# Substitutions in a nanobody against an AbrB/MazE/SpoVT family protein

The target was an AbrB/MazE/SpoVT family DNA-binding domain-containing protein from Candidatus Aenigmatarchaeota archaeon.

Target sequence: MKKSIKCDCGGRTAVTELEILPGLFSEGYKCQKCGDTEFTEEQMRSALKKKEKAIKLMVTRKLGRVGGSLVLRIPNSATKAMNLKSGKEVRILLESKKLIIEAVD

Starting nanobody, numbered sequentially along the chain: DVQLVESGGGVVQPGGSLRLSCVASGYTSSIQIVGWYRQAPGKEREKVAHINSDGTTGYADSAKGRFTISRDESKNTVYLQMNSLRPEDTAAYYCRANTRYFGLKYWGQGTLVTVSS

In silico complex, binder last:
Amino acid sequence: MKKSIKCDCGGRTAVTELEILPGLFSEGYKCQKCGDTEFTEEQMRSALKKKEKAIKLMVTRKLGRVGGSLVLRIPNSATKAMNLKSGKEVRILLESKKLIIEAVD
Amino acid sequence: DVQLVESGGGVVQPGGSLRLSCVASGYTSSIQIVGWYRQAPGKEREKVAHINSDGTTGYADSAKGRFTISRDESKNTVYLQMNSLRPEDTAAYYCRANTRYFGLKYWGQGTLVTVSS
């Protein structure tokens, strides 16, 4: 088992916030020389708990159809969290199989 | 998931050169760092070189000036050009990818490099 303060490259690691999902961070170690990252067992348990909680907030919705167009009904929890209202503009970005919806301010 | 396949190993005389290839497949857009590692029989695995997604590189002292890591994004391939090879470079060489999220680590199966006269 590697010590948390030494990296395989010979560099030192430091405690920092590591990204575990887009925009979600958890404490871990990052090598100051090569950028490699590591979690201790306790840090990994904490990171997995944060990930599990975030995933429970994910929702699945079926697409509907209005006339000839497909529609996605945005769940209430998302509209409240993003302060979305009827008539508000959103920016839509396509990335692989993802539609990313951003509120326009 | 990311899969890595190394190739390019072989037997070469001291002073010779080899180019190792590491072809990535699967969710390659998740890769943040690719590194080359080596392990000689009876020794601990050591890092040789790495390349970050932004193109910056780093080398172990034993590799500086002799080895060059590079990437061809169109082929999802990372290369290790090894010049001025020495008998102490004899090892199994492994490619490793670290992902952007959670820092997950994926290893290839390795390719053998033997430097002997």

Every structure and outcome here was computed, so the verdicts reflect predicted interfaces rather than measured affinities.

## 1. Glycine 103 to alanine

The predicted consequence of changing glycine 103 to alanine in the binder's CDR3 was stronger binding. Gly103 had only grazed target Thr37, whereas the new methyl group rested against both Thr37 and Phe39. It probably filled a small gap, and may also have stiffened the loop. This candidate became the current lead.

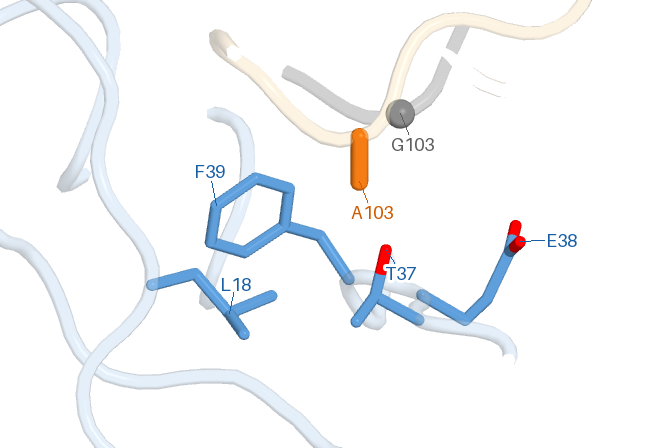
Glycine 103 to alanine, with the old residue gray, the new one orange, and target Leu18, Thr37, Glu38 and Phe39 blue. In every panel, a dashed line is a polar contact in that particular model; only those that persist from model to model count as bonds in the text.

## 2. Tyrosine 101 to phenylalanine, phenylalanine 102 to serine

When tyrosine 101 to phenylalanine and phenylalanine 102 to serine went into CDR3 together, predicted affinity fell sharply. In the current lead, Tyr101 lay along target Glu19, Ile20, Leu21 and Pro22. Phe102 made a backbone hydrogen bond with target Glu19 and nestled among Ile20, Met44, Ala47, Leu48 and Lys51.

The candidate could not be placed reliably on the target. A small, polar serine seemed a poor match for that greasy patch, but the pairing left the blame unassigned.

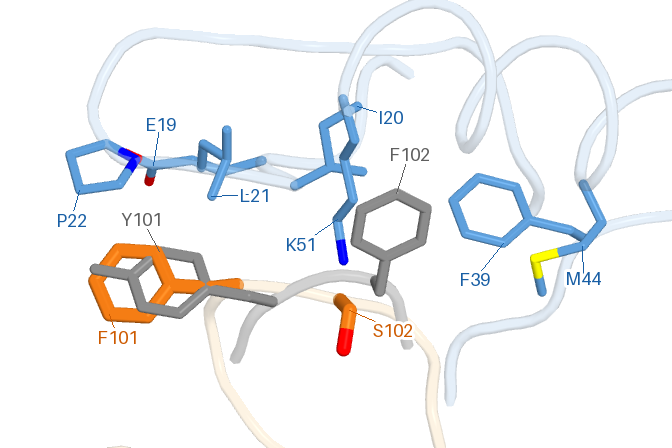
Tyrosine 101 to phenylalanine and phenylalanine 102 to serine, near target Glu19 through Pro22, Met44 and Lys51.

## 3. Phenylalanine 102 to tyrosine

Changing phenylalanine 102 to tyrosine was predicted to render the binder far less potent than the current lead. No dependable binding arrangement emerged, although the only addition was a hydroxyl. A plausible reading is that this polar tip found no hydrogen-bond partner among the mostly nonpolar target side chains that had surrounded the ring.

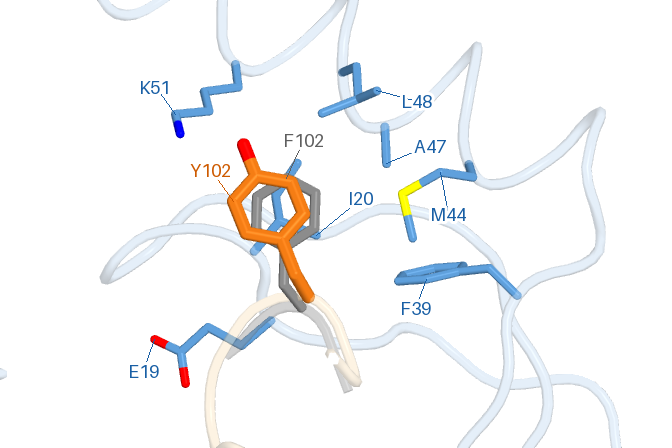
Phenylalanine 102 to tyrosine, with target Ile20, Phe39, Met44, Ala47 and Leu48.

## 4. Asparagine 52 to lysine

Essentially no effect on affinity was expected from asparagine 52 to lysine in CDR2. Asn52 had brushed target Cys34, and the lysine brushed Cys34 and Gly35. Its charge formed no salt bridge, which may be why the extra reach brought nothing. The current lead kept its asparagine.

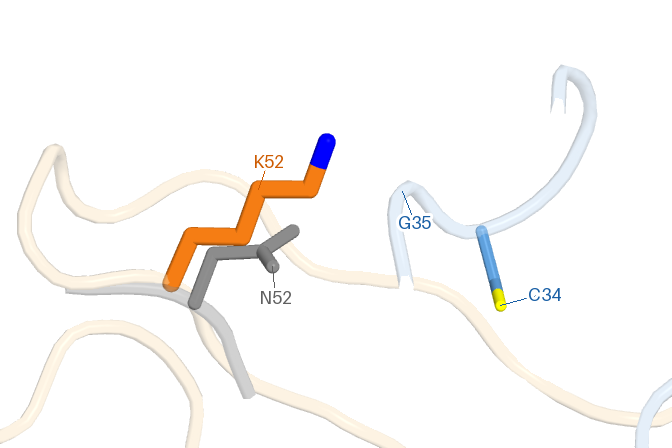
Asparagine 52 to lysine, beside target Cys34 and Gly35.

## 5. Tyrosine 27 to tryptophan

The tyrosine 27 to tryptophan variant, set against the current lead, was modelled as a roughly equivalent binder. Neither residue at this CDR1 position made lasting contact with the target, so the larger ring apparently had nothing to engage. The substitution was not kept.

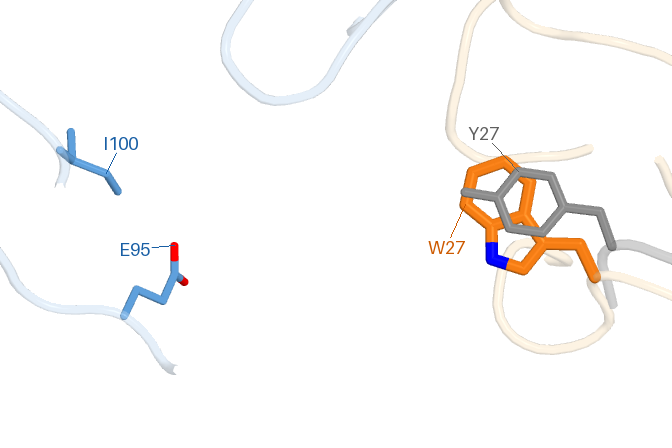
Tyrosine 27 to tryptophan, with target Glu95 and Ile100 drawn.

## 6. Asparagine 98 to tyrosine

The computed consequence of asparagine 98 to tyrosine in CDR3 was much weaker binding. Asn98 had hydrogen-bonded to target Asp36, which also formed a salt bridge with binder Arg96. Replacing a compact amide with a bulky ring may have broken that bond or crowded its neighbours, though the modelled complex was too uncertain to tell.

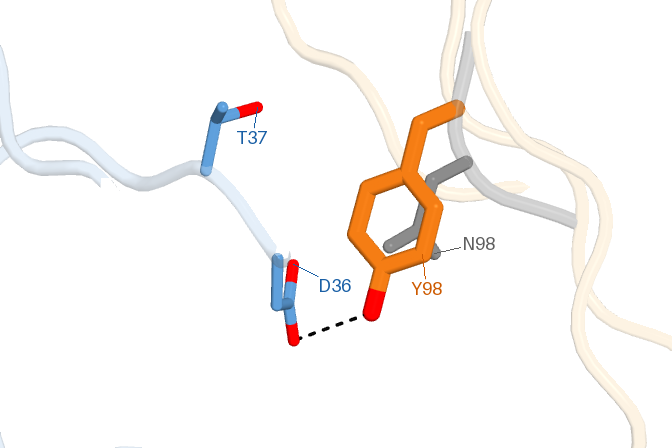
Asparagine 98 to tyrosine, next to target Asp36 and Thr37.

## 7. Phenylalanine 102 to glycine

When phenylalanine 102 to glycine was put into the binder, predicted affinity dropped steeply. Glycine left no side chain to span the space between target Ile20 and the helix carrying Met44, Ala47, Leu48 and Lys51, and the candidate found no convincing fit. The backbone could in principle still bond to target Glu19, which suggested that this bond alone was insufficient.

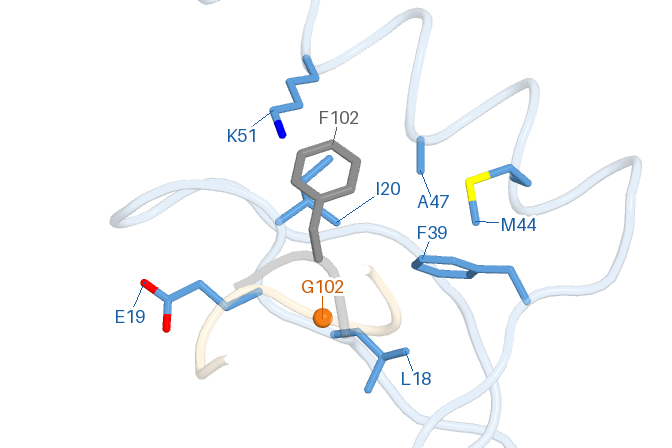
Phenylalanine 102 to glycine, with target Glu19, Ile20, Met44, Ala47 and Lys51.

## 8. Isoleucine 33 to leucine, phenylalanine 102 to tryptophan

Isoleucine 33 to leucine with phenylalanine 102 to tryptophan was predicted to leave the binder about as potent as the current lead. In CDR1, residue 33 shifted its contact from target Gly35 to Asp36. Trp102 retained the phenylalanine's contacts and added a hydrogen bond to the backbone of target Ile20.

The site thus seemed to accept a larger ring, and perhaps a polar group if it had a partner. The separate effects remained unknown, and neither substitution was carried forward.

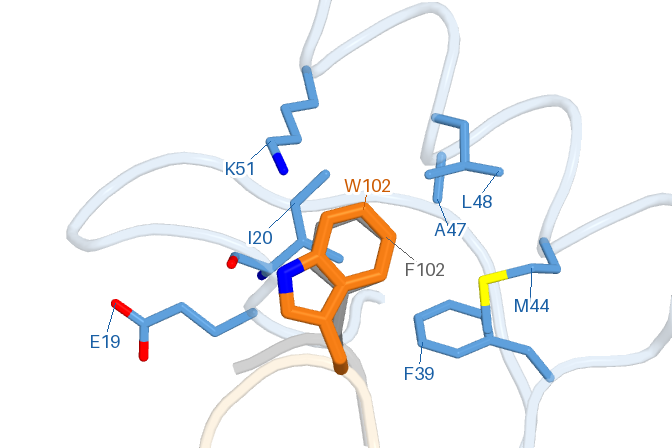
Phenylalanine 102 to tryptophan, among target Glu19, Ile20, Met44, Leu48 and Lys51.

## 9. Phenylalanine 102 to glycine, leucine 104 to arginine

The expected effect on affinity of phenylalanine 102 to glycine plus leucine 104 to arginine was severely detrimental. Leu104 in CDR3 had made no consistent target contact, and the candidate gave no trustworthy complex in which to inspect the arginine. Gly102 alone had already caused a large loss, and Arg104 did not rescue it.

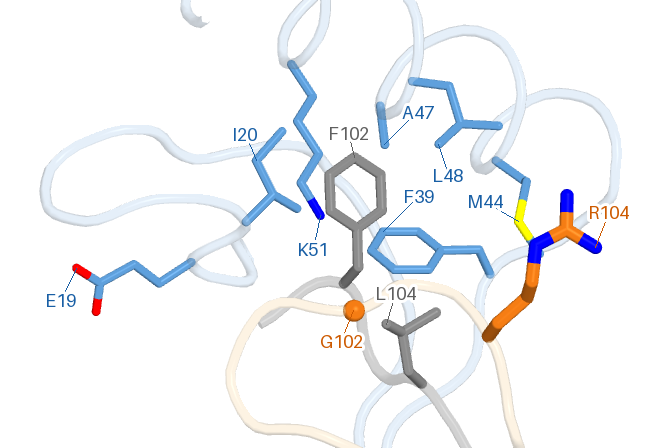
Phenylalanine 102 to glycine and leucine 104 to arginine, with target Ile20, Phe39, Met44 and Lys51.

## 10. Phenylalanine 102 to methionine

Set against the current lead, the phenylalanine 102 to methionine variant was a stronger predicted binder. Met102 kept the backbone bond to target Glu19 and the packing against Ile20, Met44, Ala47, Leu48 and Lys51. Nearby, binder Asn98 gained a hydrogen bond to target Thr37.

Since residue 102 had the same partners as before, the gain may have come from a flexible hydrophobic chain fitting them more comfortably than a rigid ring. This candidate, carrying Met102 and Ala103, became the current lead.

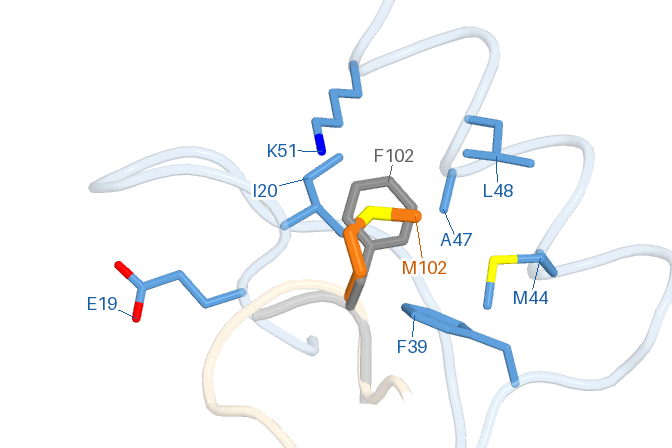
Phenylalanine 102 to methionine, with target Glu19, Ile20, Met44, Ala47, Leu48 and Lys51.

## 11. Methionine 102 to glycine, alanine 103 to isoleucine

The modelled consequence of methionine 102 to glycine with alanine 103 to isoleucine was greatly weakened binding. Gly102 merely skimmed target Phe39. Ile103 left Thr37, stayed on Phe39 and took over the methionine's hydrophobic patch, but the backbone bond from residue 102 to target Glu19 disappeared.

Binder Asn98 lost its bond to target Thr37, and Arg96 replaced Lys105 as the salt-bridge partner of target Glu38. Binder Ile33 and Leu104 gained packing against target Asp36 and Met44, respectively. Covering the patch from the neighbouring position apparently could not make up for a rearranged loop.

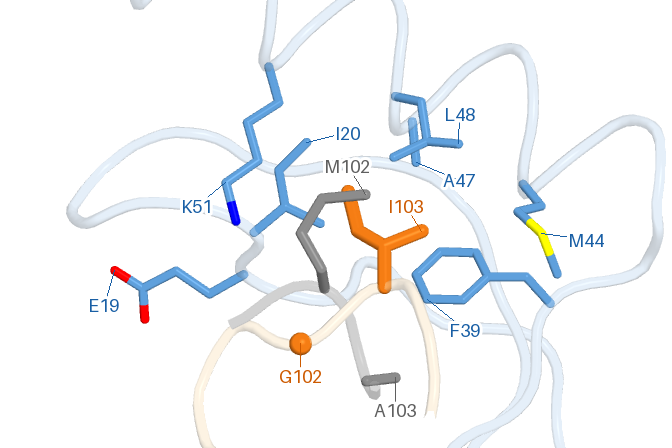
Methionine 102 to glycine and alanine 103 to isoleucine, with target Glu19, Ile20, Phe39 and Met44.

## 12. Leucine 104 to phenylalanine

When leucine 104 to phenylalanine entered the binder, computed affinity fell a long way. Leu104 had lightly touched target Met44, and the ring made only glancing contact with Met44 and Lys51. Elsewhere, the binder's framework residue Lys47 lost its packing against target Cys9. The nanobody may have shifted, but these modest changes did not explain so large a drop.

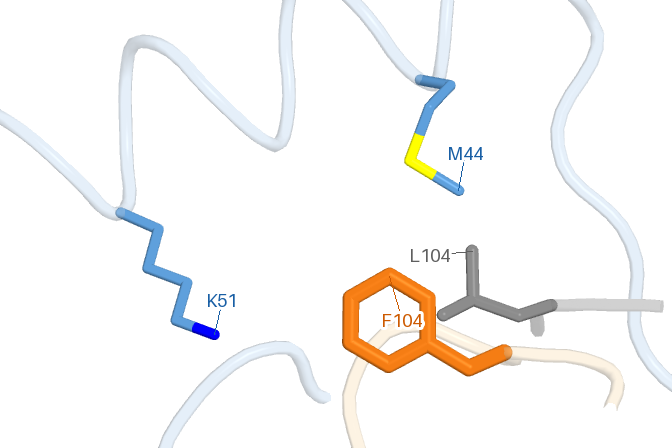
Leucine 104 to phenylalanine, beside target Met44 and Lys51.

## 13. Isoleucine 33 to threonine, asparagine 52 to lysine

Isoleucine 33 to threonine with asparagine 52 to lysine was predicted to make the binder more potent than the current lead. Ile33 had been only grazing target Gly35 and Asp36, Asn52 no longer made regular contact, and neither replacement engaged the target consistently.

The gains appeared in the framework. Binder Glu44 formed a salt bridge with target Lys6, while binder Lys47 gained a backbone-to-backbone hydrogen bond with target Asp8 and packing against Cys34. Binder His50 lost its contact with that cysteine, and Asn98 its bond to target Thr37.

A smaller residue 33 may have let the framework settle closer. However, Thr33 was never tried alone, and Lys52 had been neutral in a different background, so the credit belonged to the pair. Both were carried into the current lead.

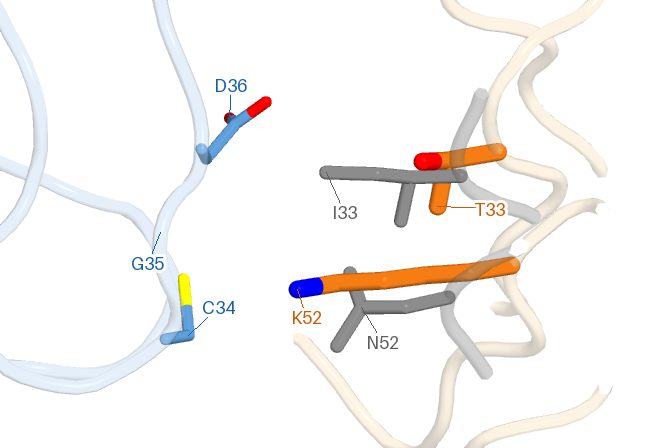
Isoleucine 33 to threonine and asparagine 52 to lysine, near target Cys34, Gly35 and Asp36.

## 14. Tyrosine 101 to aspartate

The predicted effect of tyrosine 101 to aspartate on affinity was strongly detrimental. The ring had covered target Glu19 through Pro22, and without it no well-defined complex emerged. Aspartate offered much less surface and would have put a negative charge near Glu19, either of which could have contributed.

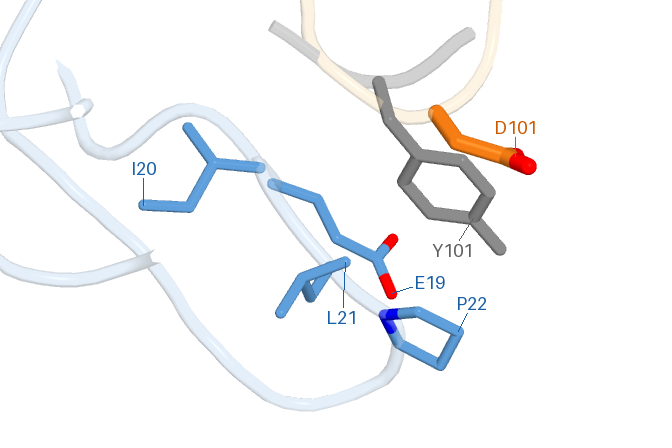
Tyrosine 101 to aspartate, with target Glu19, Ile20, Leu21 and Pro22.

## 15. Alanine 103 to valine

The alanine 103 to valine variant was computed to be a far weaker binder than the current lead. Alanine had fitted against target Thr37 and Phe39, whereas the valine candidate's placement was unreliable. The space probably suited a methyl group but not a branched side chain, consistent with isoleucine having moved away from Thr37 in candidate 11.

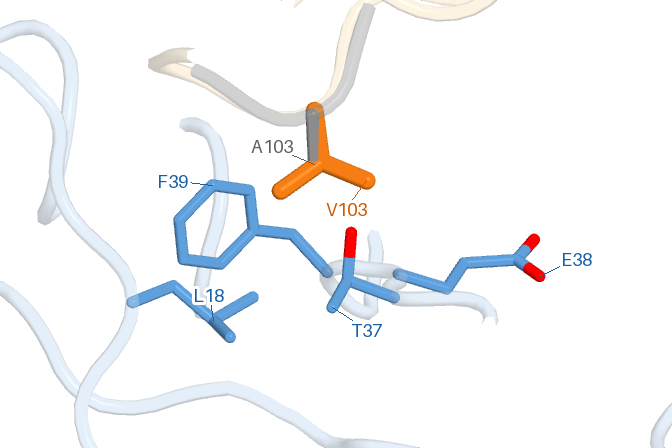
Alanine 103 to valine, laid onto the current lead's pose, with target Leu18, Thr37, Glu38 and Phe39.

## 16. Methionine 102 to alanine

The expected consequence of methionine 102 to alanine was a large loss of binding. Met102 had reached target Ile20, Ala47, Leu48 and Lys51, and the shortened version yielded no credible arrangement. Alanine was presumably too short to span the patch, despite being nonpolar.

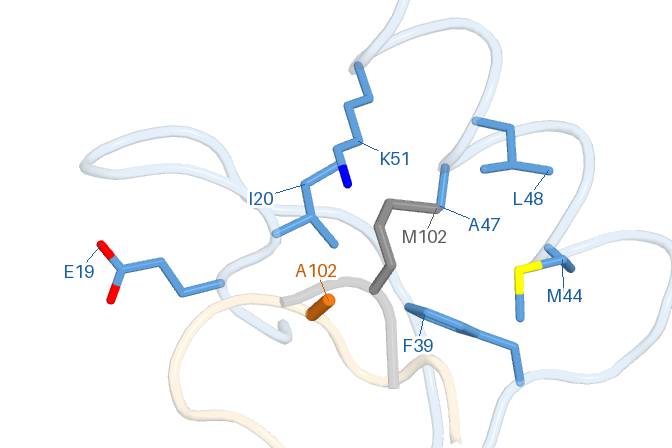
Methionine 102 to alanine, with target Ile20, Ala47, Leu48 and Lys51.

## 17. Leucine 104 to isoleucine, lysine 105 to arginine

When leucine 104 to isoleucine and lysine 105 to arginine were put into CDR3, predicted affinity fell far below that of the current lead. Leu104 had just brushed target Met44, and Lys105 had hydrogen-bonded to the backbone of target Thr37. The new contacts could not be established. Branching closer to the backbone at 104 or a broader charged group at 105 might have disturbed the loop, but neither was isolated, and both were dropped.

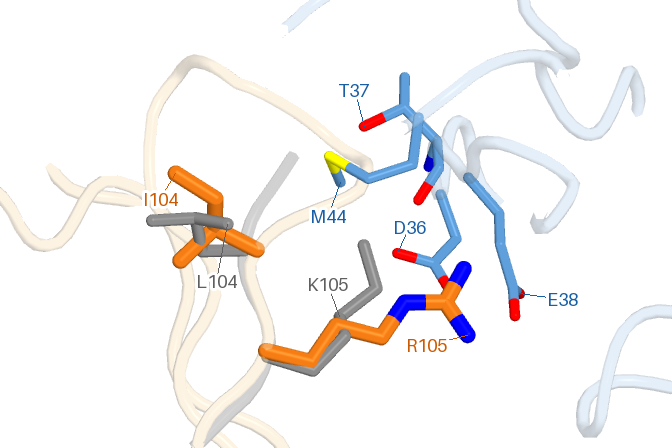
Leucine 104 to isoleucine and lysine 105 to arginine, laid onto the current lead's pose, with target Asp36, Thr37, Glu38 and Met44.

## The final design and what the predictions favor

Candidate 13 was the best overall, with a confidently modelled interface and far better predicted binding than the start. It combined isoleucine 33 to threonine, asparagine 52 to lysine, phenylalanine 102 to methionine and glycine 103 to alanine.

Final sequence: DVQLVESGGGVVQPGGSLRLSCVASGYTSSIQTVGWYRQAPGKEREKVAHIKSDGTTGYADSAKGRFTISRDESKNTVYLQMNSLRPEDTAAYYCRANTRYMALKYWGQGTLVTVSS

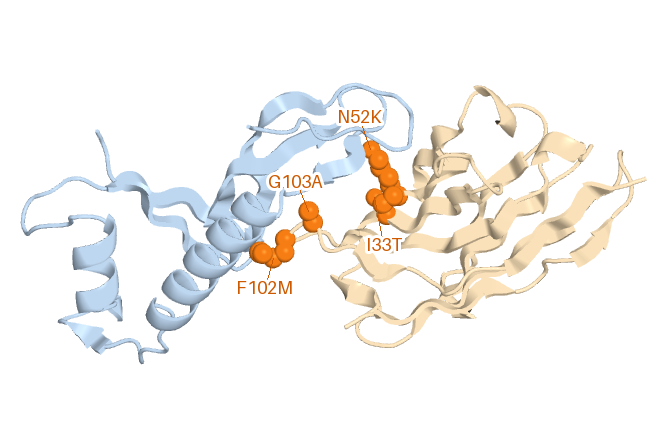
The whole final complex, with the target pale blue, the binder pale orange and the side chains that differ from the start as orange spheres.

The predictions favored a closely fitted CDR3, with an aromatic ring at 101 along target Glu19 through Pro22. Position 102 needed a substantial hydrophobic side chain between target Ile20 and the helix, with its backbone bonded to Glu19. Methionine did best, phenylalanine served, and tryptophan was tolerated in a paired substitution. At 103, alanine suited the space beside target Thr37 and Phe39 better than glycine or valine.

Polar contacts flanked this core, with binder Arg96 pairing with target Asp36 and binder Lys105 bonding to the backbone of target Thr37. Framework residues Tyr37, Glu44, Arg45 and Lys47 formed another patch against target Lys6, Asp8, Cys9 and Cys34. They were never varied, but Thr33 and Lys52 together appeared to favor that patch indirectly.

The predictions argued against small residues or tyrosine at 102, aspartate at 101, branching at 103, tyrosine at 98 and phenylalanine at 104. Even the conservative pairing of Ile104 with Arg105 was strongly disfavored, so chemical similarity was no guarantee of a safe substitution in this loop.